# Exploring an antibody interface with an XRE family regulator

The target is an XRE family transcriptional regulator from Phyllobacteriaceae.

Target sequence (residues cited without a prefix): MTQHSPRSSAPKSNPMTPATYEDLDVEAIKAVAAGNASESQQKRAIGWIVHKAAMTHDEPFVPGQPDVTAHLTGRMNVGRQILKLVNVPIHLLTKTERKS

Starting antibody Fv (heavy chain H: and light chain L:, each numbered sequentially): VH: EVKLHQSGAELVNPGASVKISCKAPGYTFTNDKIEWVKQRPGHGLEWIGEINPKKGITNYNEKFKDKATFTADTSSNTAYMQLSSLTSDDSAVYYCAKDDIAYWGQGTTVTVSS VL: DIELTQSPSSMYASLGERVTITCKASQDIDYYLNWFQQKPGKSPKTLIYHTVFLEDGVPSRFSGSGSGQDYSLIISSLEFEDMGIYYCLQFRKSPWTFGGGTKLELK

All structures and binding outcomes here are computed predictions, and none was measured in a laboratory.

## The CDR loops and neighbouring framework

What does H:D32R + L:V52T + L:F53Y do to the starting design? It gives a far poorer predicted binder, with no reliable placement on the target. In CDR-L2, L:Val52 originally rests against His51, and L:Phe53 covers a largely nonpolar helical patch including Val50, Leu83 and Val86. Hydroxyl groups may suit that patch badly, though the CDR-H1 charge reversal could also matter.

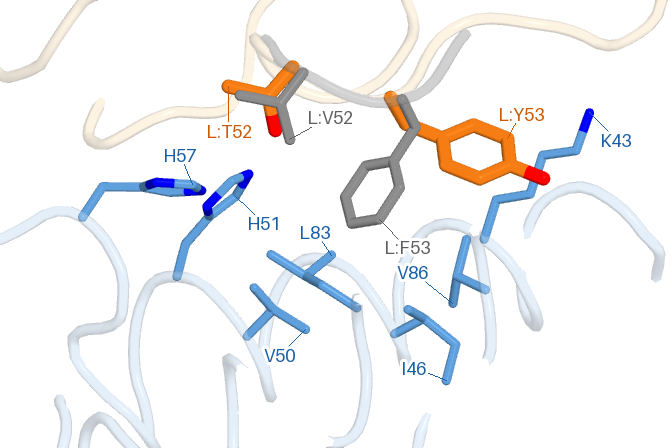
L:F53Y and L:V52T near target Val50, His51, Leu83 and Val86, with old side chains gray, new ones orange and target residues blue. These views use one predicted model apiece and draw its polar contacts as dashes; a bond that most other predictions lack is treated as absent in the text.

How about L:D30E + L:V52L + L:R92S? This variant scores far below the start, and its docking is uncertain. It alters both L:Asp30, which forms a salt bridge with Lys52, and L:Arg92, which forms one with Glu22. Glutamate keeps its predecessor's charge but serine does not, which is one possible cost.

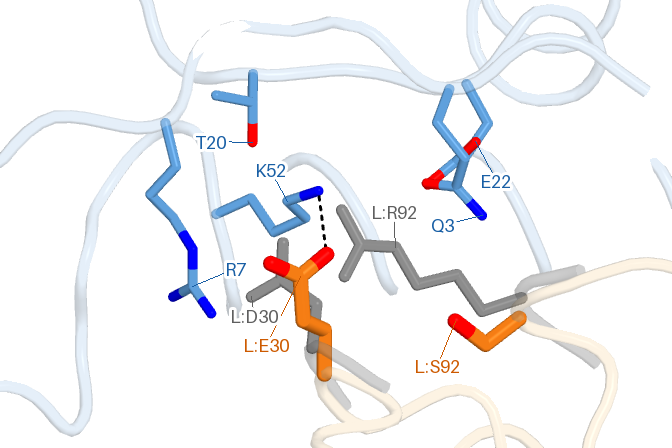
L:D30E and L:R92S, with target residues including Glu22 and Lys52.

Where does H:D32H + H:D99R + L:Y49Q land? It is far inferior by the score, again without a dependable pose. Arginine removes the like-charge pairing of H:Asp99 with Glu39, but also the carboxylate that hydrogen-bonds to the Ser40 backbone. Meanwhile, framework residue L:Tyr49 gives up the ring lying against Lys43.

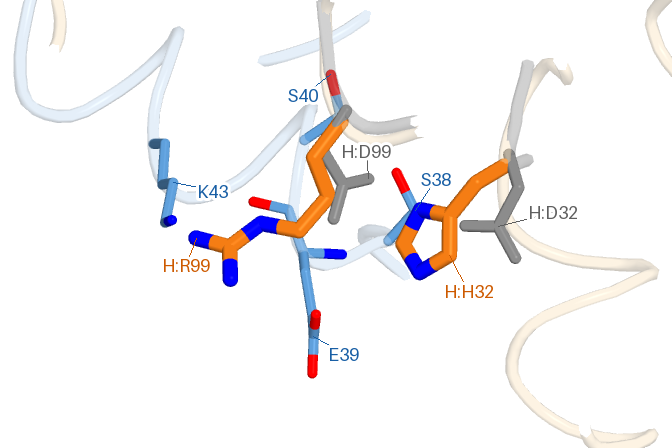
H:D99R and H:D32H laid onto the earlier pose, beside target Ser38, Glu39, Ser40 and Lys43.

What follows from H:N31D + H:D99E + L:R92K? The variant scores above the start and becomes the running best. In CDR-H3, the longer H:Glu99 hydrogen-bonds to the backbones of both Glu39 and Ser40. L:Lys92 keeps the Glu22 salt bridge, H:Asp31 lets go of Gln41, and H:Asp32 gains a bond to Ser40. Carboxylates suit the exposed backbone amides at the start of a helix, which may contribute.

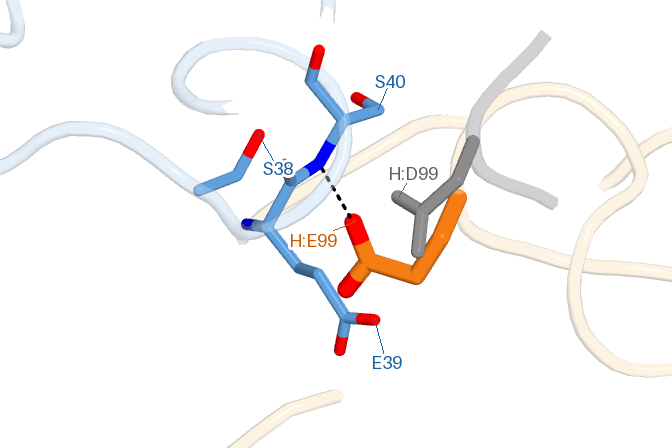
H:D99E beside target Ser38, Glu39 and Ser40.

On that background, how does L:Y32L + L:T51R + L:F53W fare? It is expected to hurt greatly, and no trustworthy complex emerges. Leucine cannot reproduce the hydrogen bond from L:Tyr32 to Asp25. Arginine and tryptophan both enlarge CDR-L2, so crowding is also plausible.

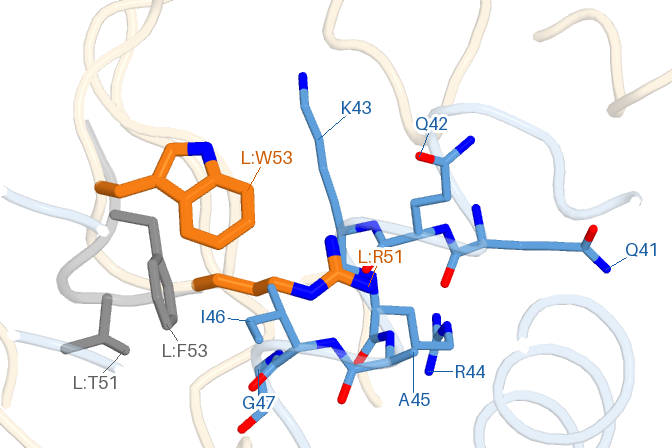
L:F53W and L:T51R laid onto the earlier pose, with target Gln41 through Gly47.

## Around the helix that begins at Glu39

Does H:D32E + H:A102N help or hurt? The pair makes a better predicted binder and is carried forward. H:Ala102 only grazes Lys43, whereas asparagine hydrogen-bonds to Ser40. H:Glu32 retains the Ser40 bond but loses the one to Ser38, and H:Glu99 no longer sits close to Glu39. Added polar bonding and reduced repulsion may both count.

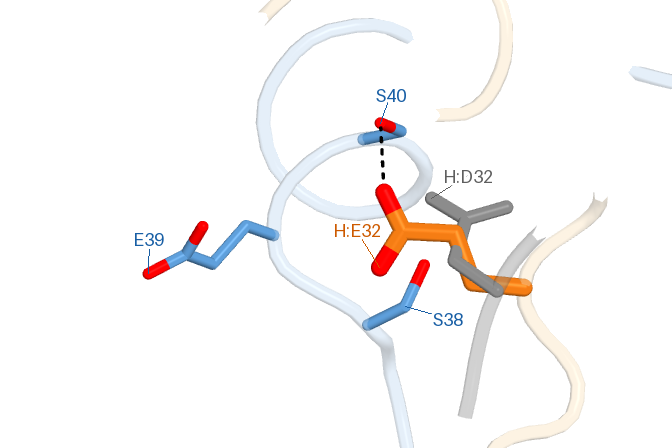
H:D32E with target Ser38, Glu39 and Ser40.

What would you expect of H:D100Y + L:D28L + L:D30S? It scores below the running best. The salt bridges from H:Asp100 to Arg44 and from L:Asp30 to Lys52 disappear with little to replace them, a likely reason for the drop. Position L:28 has no lasting target contact in either form.

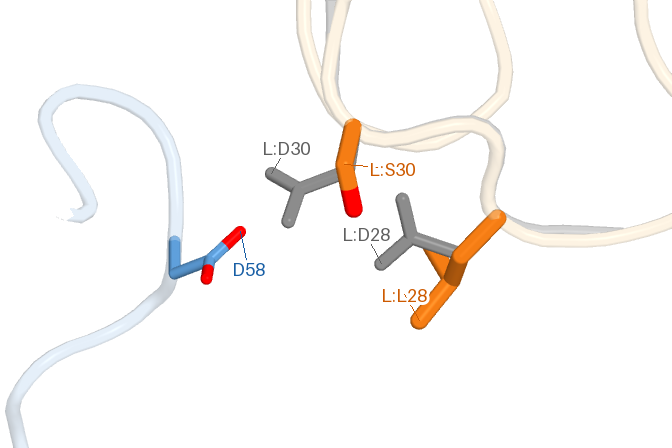
L:D30S and L:D28L with target Asp58, the old binder laid onto the new pose.

And H:Y103E + L:Y32F + L:K92R? This variant is superior by the score and takes over as the running best. The pose shifts, and L:Phe32 lies against Arg44, where tyrosine had contacted Glu22 and Asp25. L:Arg92 maintains the Glu22 bridge. H:Glu103 loses tyrosine's bond to Lys43, but H:Asn102 gains one, and H:Glu32 reaches the Ser40 backbone.

The rearrangement apparently outweighs losing the H:Asp100 bridge and placing like charges together, H:Glu103 near Glu39 and L:Arg92 near Arg44. No single mutation can take the credit.

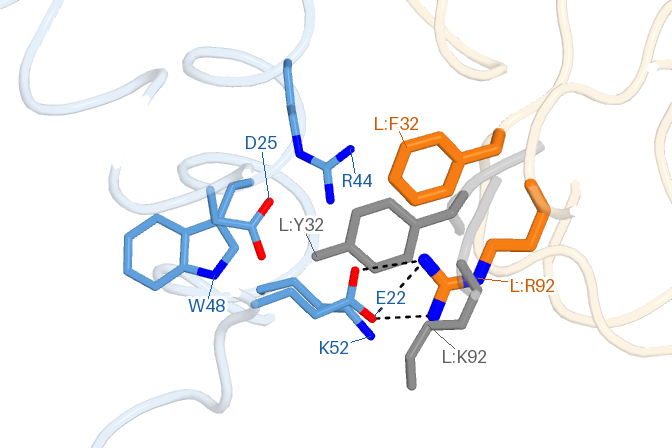
L:Y32F and L:K92R among target Glu22, Asp25, Arg44, Trp48 and Lys52.

How does H:E103H + L:L54H + L:D56N compare? It falls far below the running best in score. L:Leu54 had touched Asn87 and bonded to it through the backbone, while L:Asp56 met Ile90. In the altered pose, neither histidine holds a steady contact and L:Asn56 bonds to Glu39 instead. Easing repulsion at H:103 seems too little compensation.

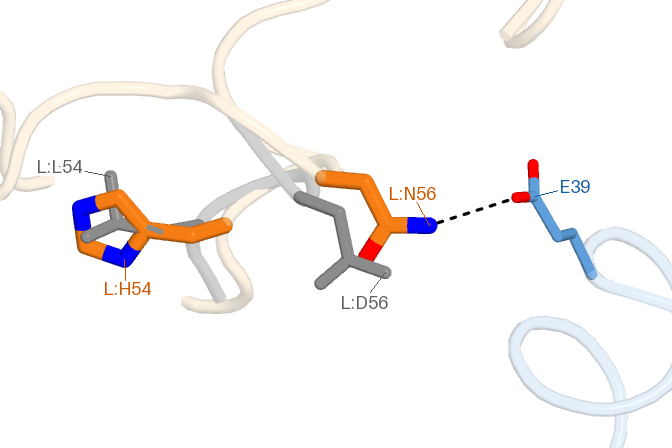
L:D56N and L:L54H with target Glu39, the old binder laid onto the new pose.

## CDR-L1 and the surface near His51

What happens with L:Y31G + L:F32N? Predicted binding is far poorer. L:Tyr31 had nestled against His51 and His57, but glycine merely brushes His51, and L:Asn32 loses hold of Arg44. The binder moves, suggesting that these rings together help seat it.

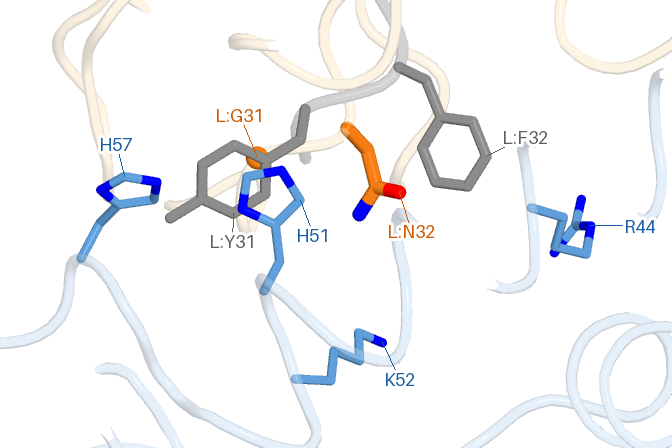
L:Y31G and L:F32N with target Arg44, His51, Lys52 and His57.

Which way does L:F32E + L:Y49V + L:V52I go? It is expected to hurt. L:Glu32 gains a salt bridge to Arg44, L:Val49 still meets Lys43, and L:Ile52 still meets His51 and Leu83. However, the backbone bonds from L:52 and L:54 to Asn87 vanish, as does the bond from H:Asn102 to Lys43. Those losses may outweigh the new charge pair.

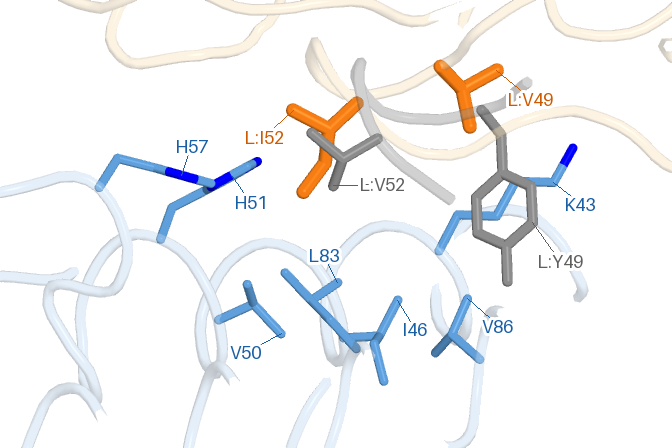
L:V52I and L:Y49V, with target residues including Lys43, His51 and Leu83.

What comes of H:N102S + L:D30P + L:Y31N? The result is far inferior by the score. In a shifted pose, H:Ser102 loses the Glu39 and Lys43 contacts, L:Pro30 trades the Lys52 bridge for contact with His57 and Asp58, and L:Asn31 keeps His57 but not His51. Both chains probably share the cost.

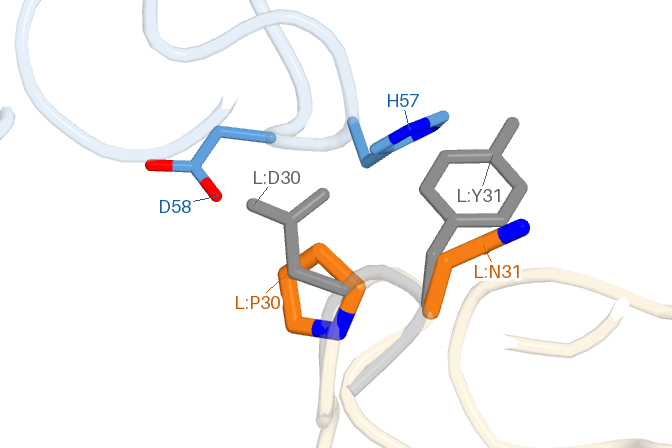
L:Y31N and L:D30P near target His57 and Asp58, the old binder laid onto the new pose.

Is H:E99R + L:Y31W a gain or a loss? It is a poorer predicted binder than the running best. Yet H:Arg99 forms a salt bridge with Glu39, and L:Trp31 adds Lys52 to its histidine contacts. These local changes do not explain the decline, although elsewhere H:Asn102 loses its Lys43 bond and L:Phe53 leaves His51.

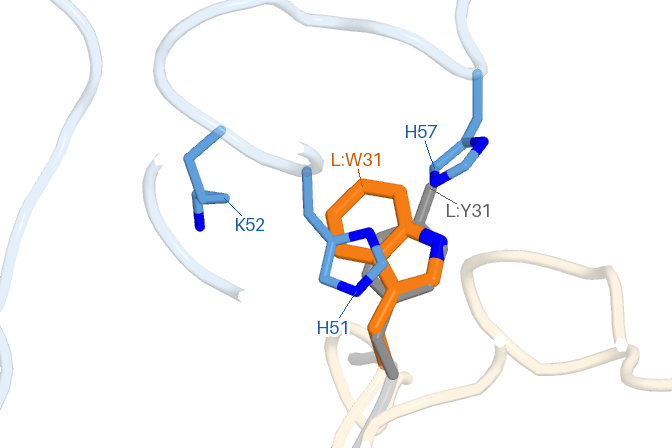
L:Y31W beside target His51, Lys52 and His57.

## CDR-L2 and the nonpolar patch

How does L:Y49D + L:V52P turn out? It scores far below the running best and cannot be placed with confidence. Aspartate might attract Lys43, but it removes the aromatic surface against that side chain. Proline restricts the backbone and lacks an amide hydrogen, which could disrupt the bond L:Val52 makes to Asn87.

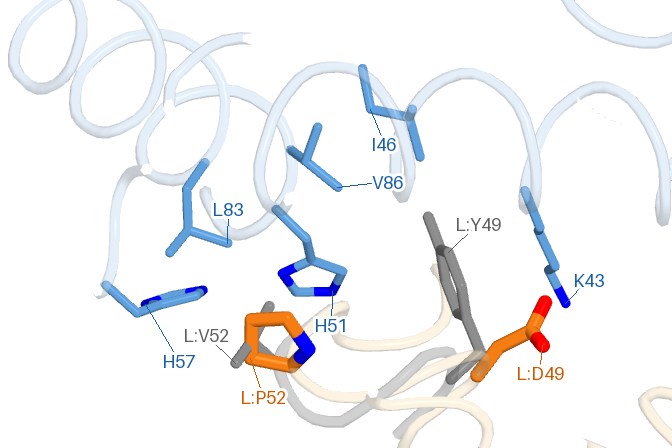
L:V52P and L:Y49D laid onto the earlier pose, near target Lys43, His51 and Leu83.

What is the effect of L:Y49W + L:F53W? It is expected to hurt a great deal. L:Trp49 touches Lys43 and Ile46, and L:Trp53 keeps most of phenylalanine's partners, though not Gly47. The pose shifts and L:Val52 parts from His51 and Leu83, so the larger rings may displace their neighbour.

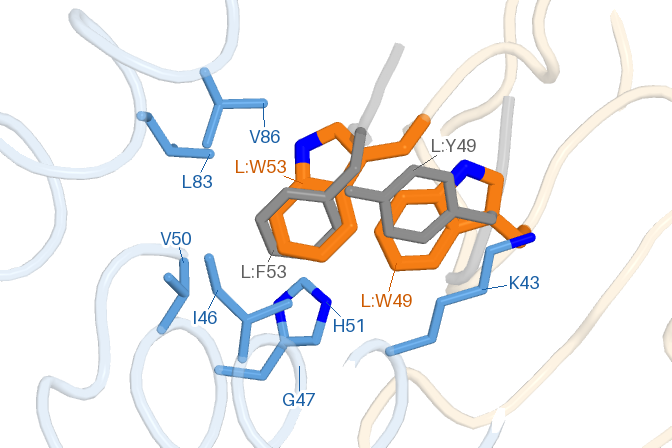
L:F53W and L:Y49W, with target residues including Lys43, Ile46, Gly47 and Leu83.

## The whole interface

The overall best design carries H:N31D + H:D32E + H:D99E + H:A102N + H:Y103E + L:Y32F, with L:Arg92 restored. It scores far above the start, and its interface is predicted with confidence.

Its sequence: VH: EVKLHQSGAELVNPGASVKISCKAPGYTFTDEKIEWVKQRPGHGLEWIGEINPKKGITNYNEKFKDKATFTADTSSNTAYMQLSSLTSDDSAVYYCAKEDINEWGQGTTVTVSS VL: DIELTQSPSSMYASLGERVTITCKASQDIDYFLNWFQQKPGKSPKTLIYHTVFLEDGVPSRFSGSGSGQDYSLIISSLEFEDMGIYYCLQFRKSPWTFGGGTKLELK

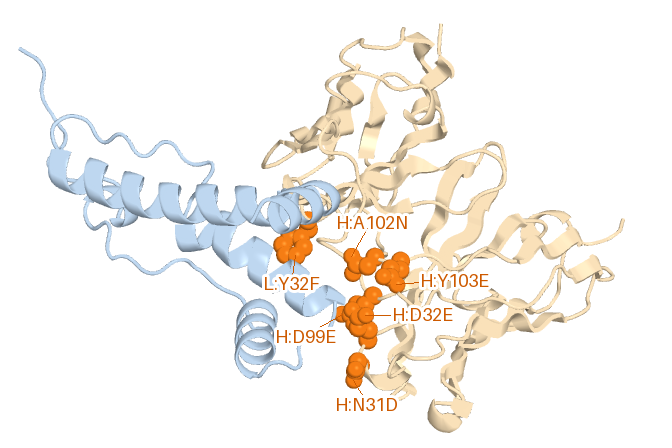
The final complex, with the target pale blue, the binder pale orange and side chains that differ from the start as orange spheres.

What does this target want from a binder? Since every variant combines mutations, preferences at single positions are inferences. On the light chain, the predictions favor L:Phe53 and compact L:Val52 on the patch around Leu83, with the CDR-L2 backbone bonded to Asn87. They also favor aromatic rings at L:31, L:32 and L:49, facing His51, Arg44 and Lys43 respectively, plus an acid at L:30 for Lys52 and a base at L:92 for Glu22.

On the heavy chain, they favor glutamates at H:32 and H:99 near Ser40, and H:Asn102 hydrogen-bonded to Lys43, a bond missing from several lower-scoring variants.

The predictions disfavor combinations that add bulk or proline to CDR-L2, strip away the light chain's contacting rings, or put arginine at H:32 or H:99. Even a new salt bridge can come with poorer predicted binding when contacts elsewhere are lost.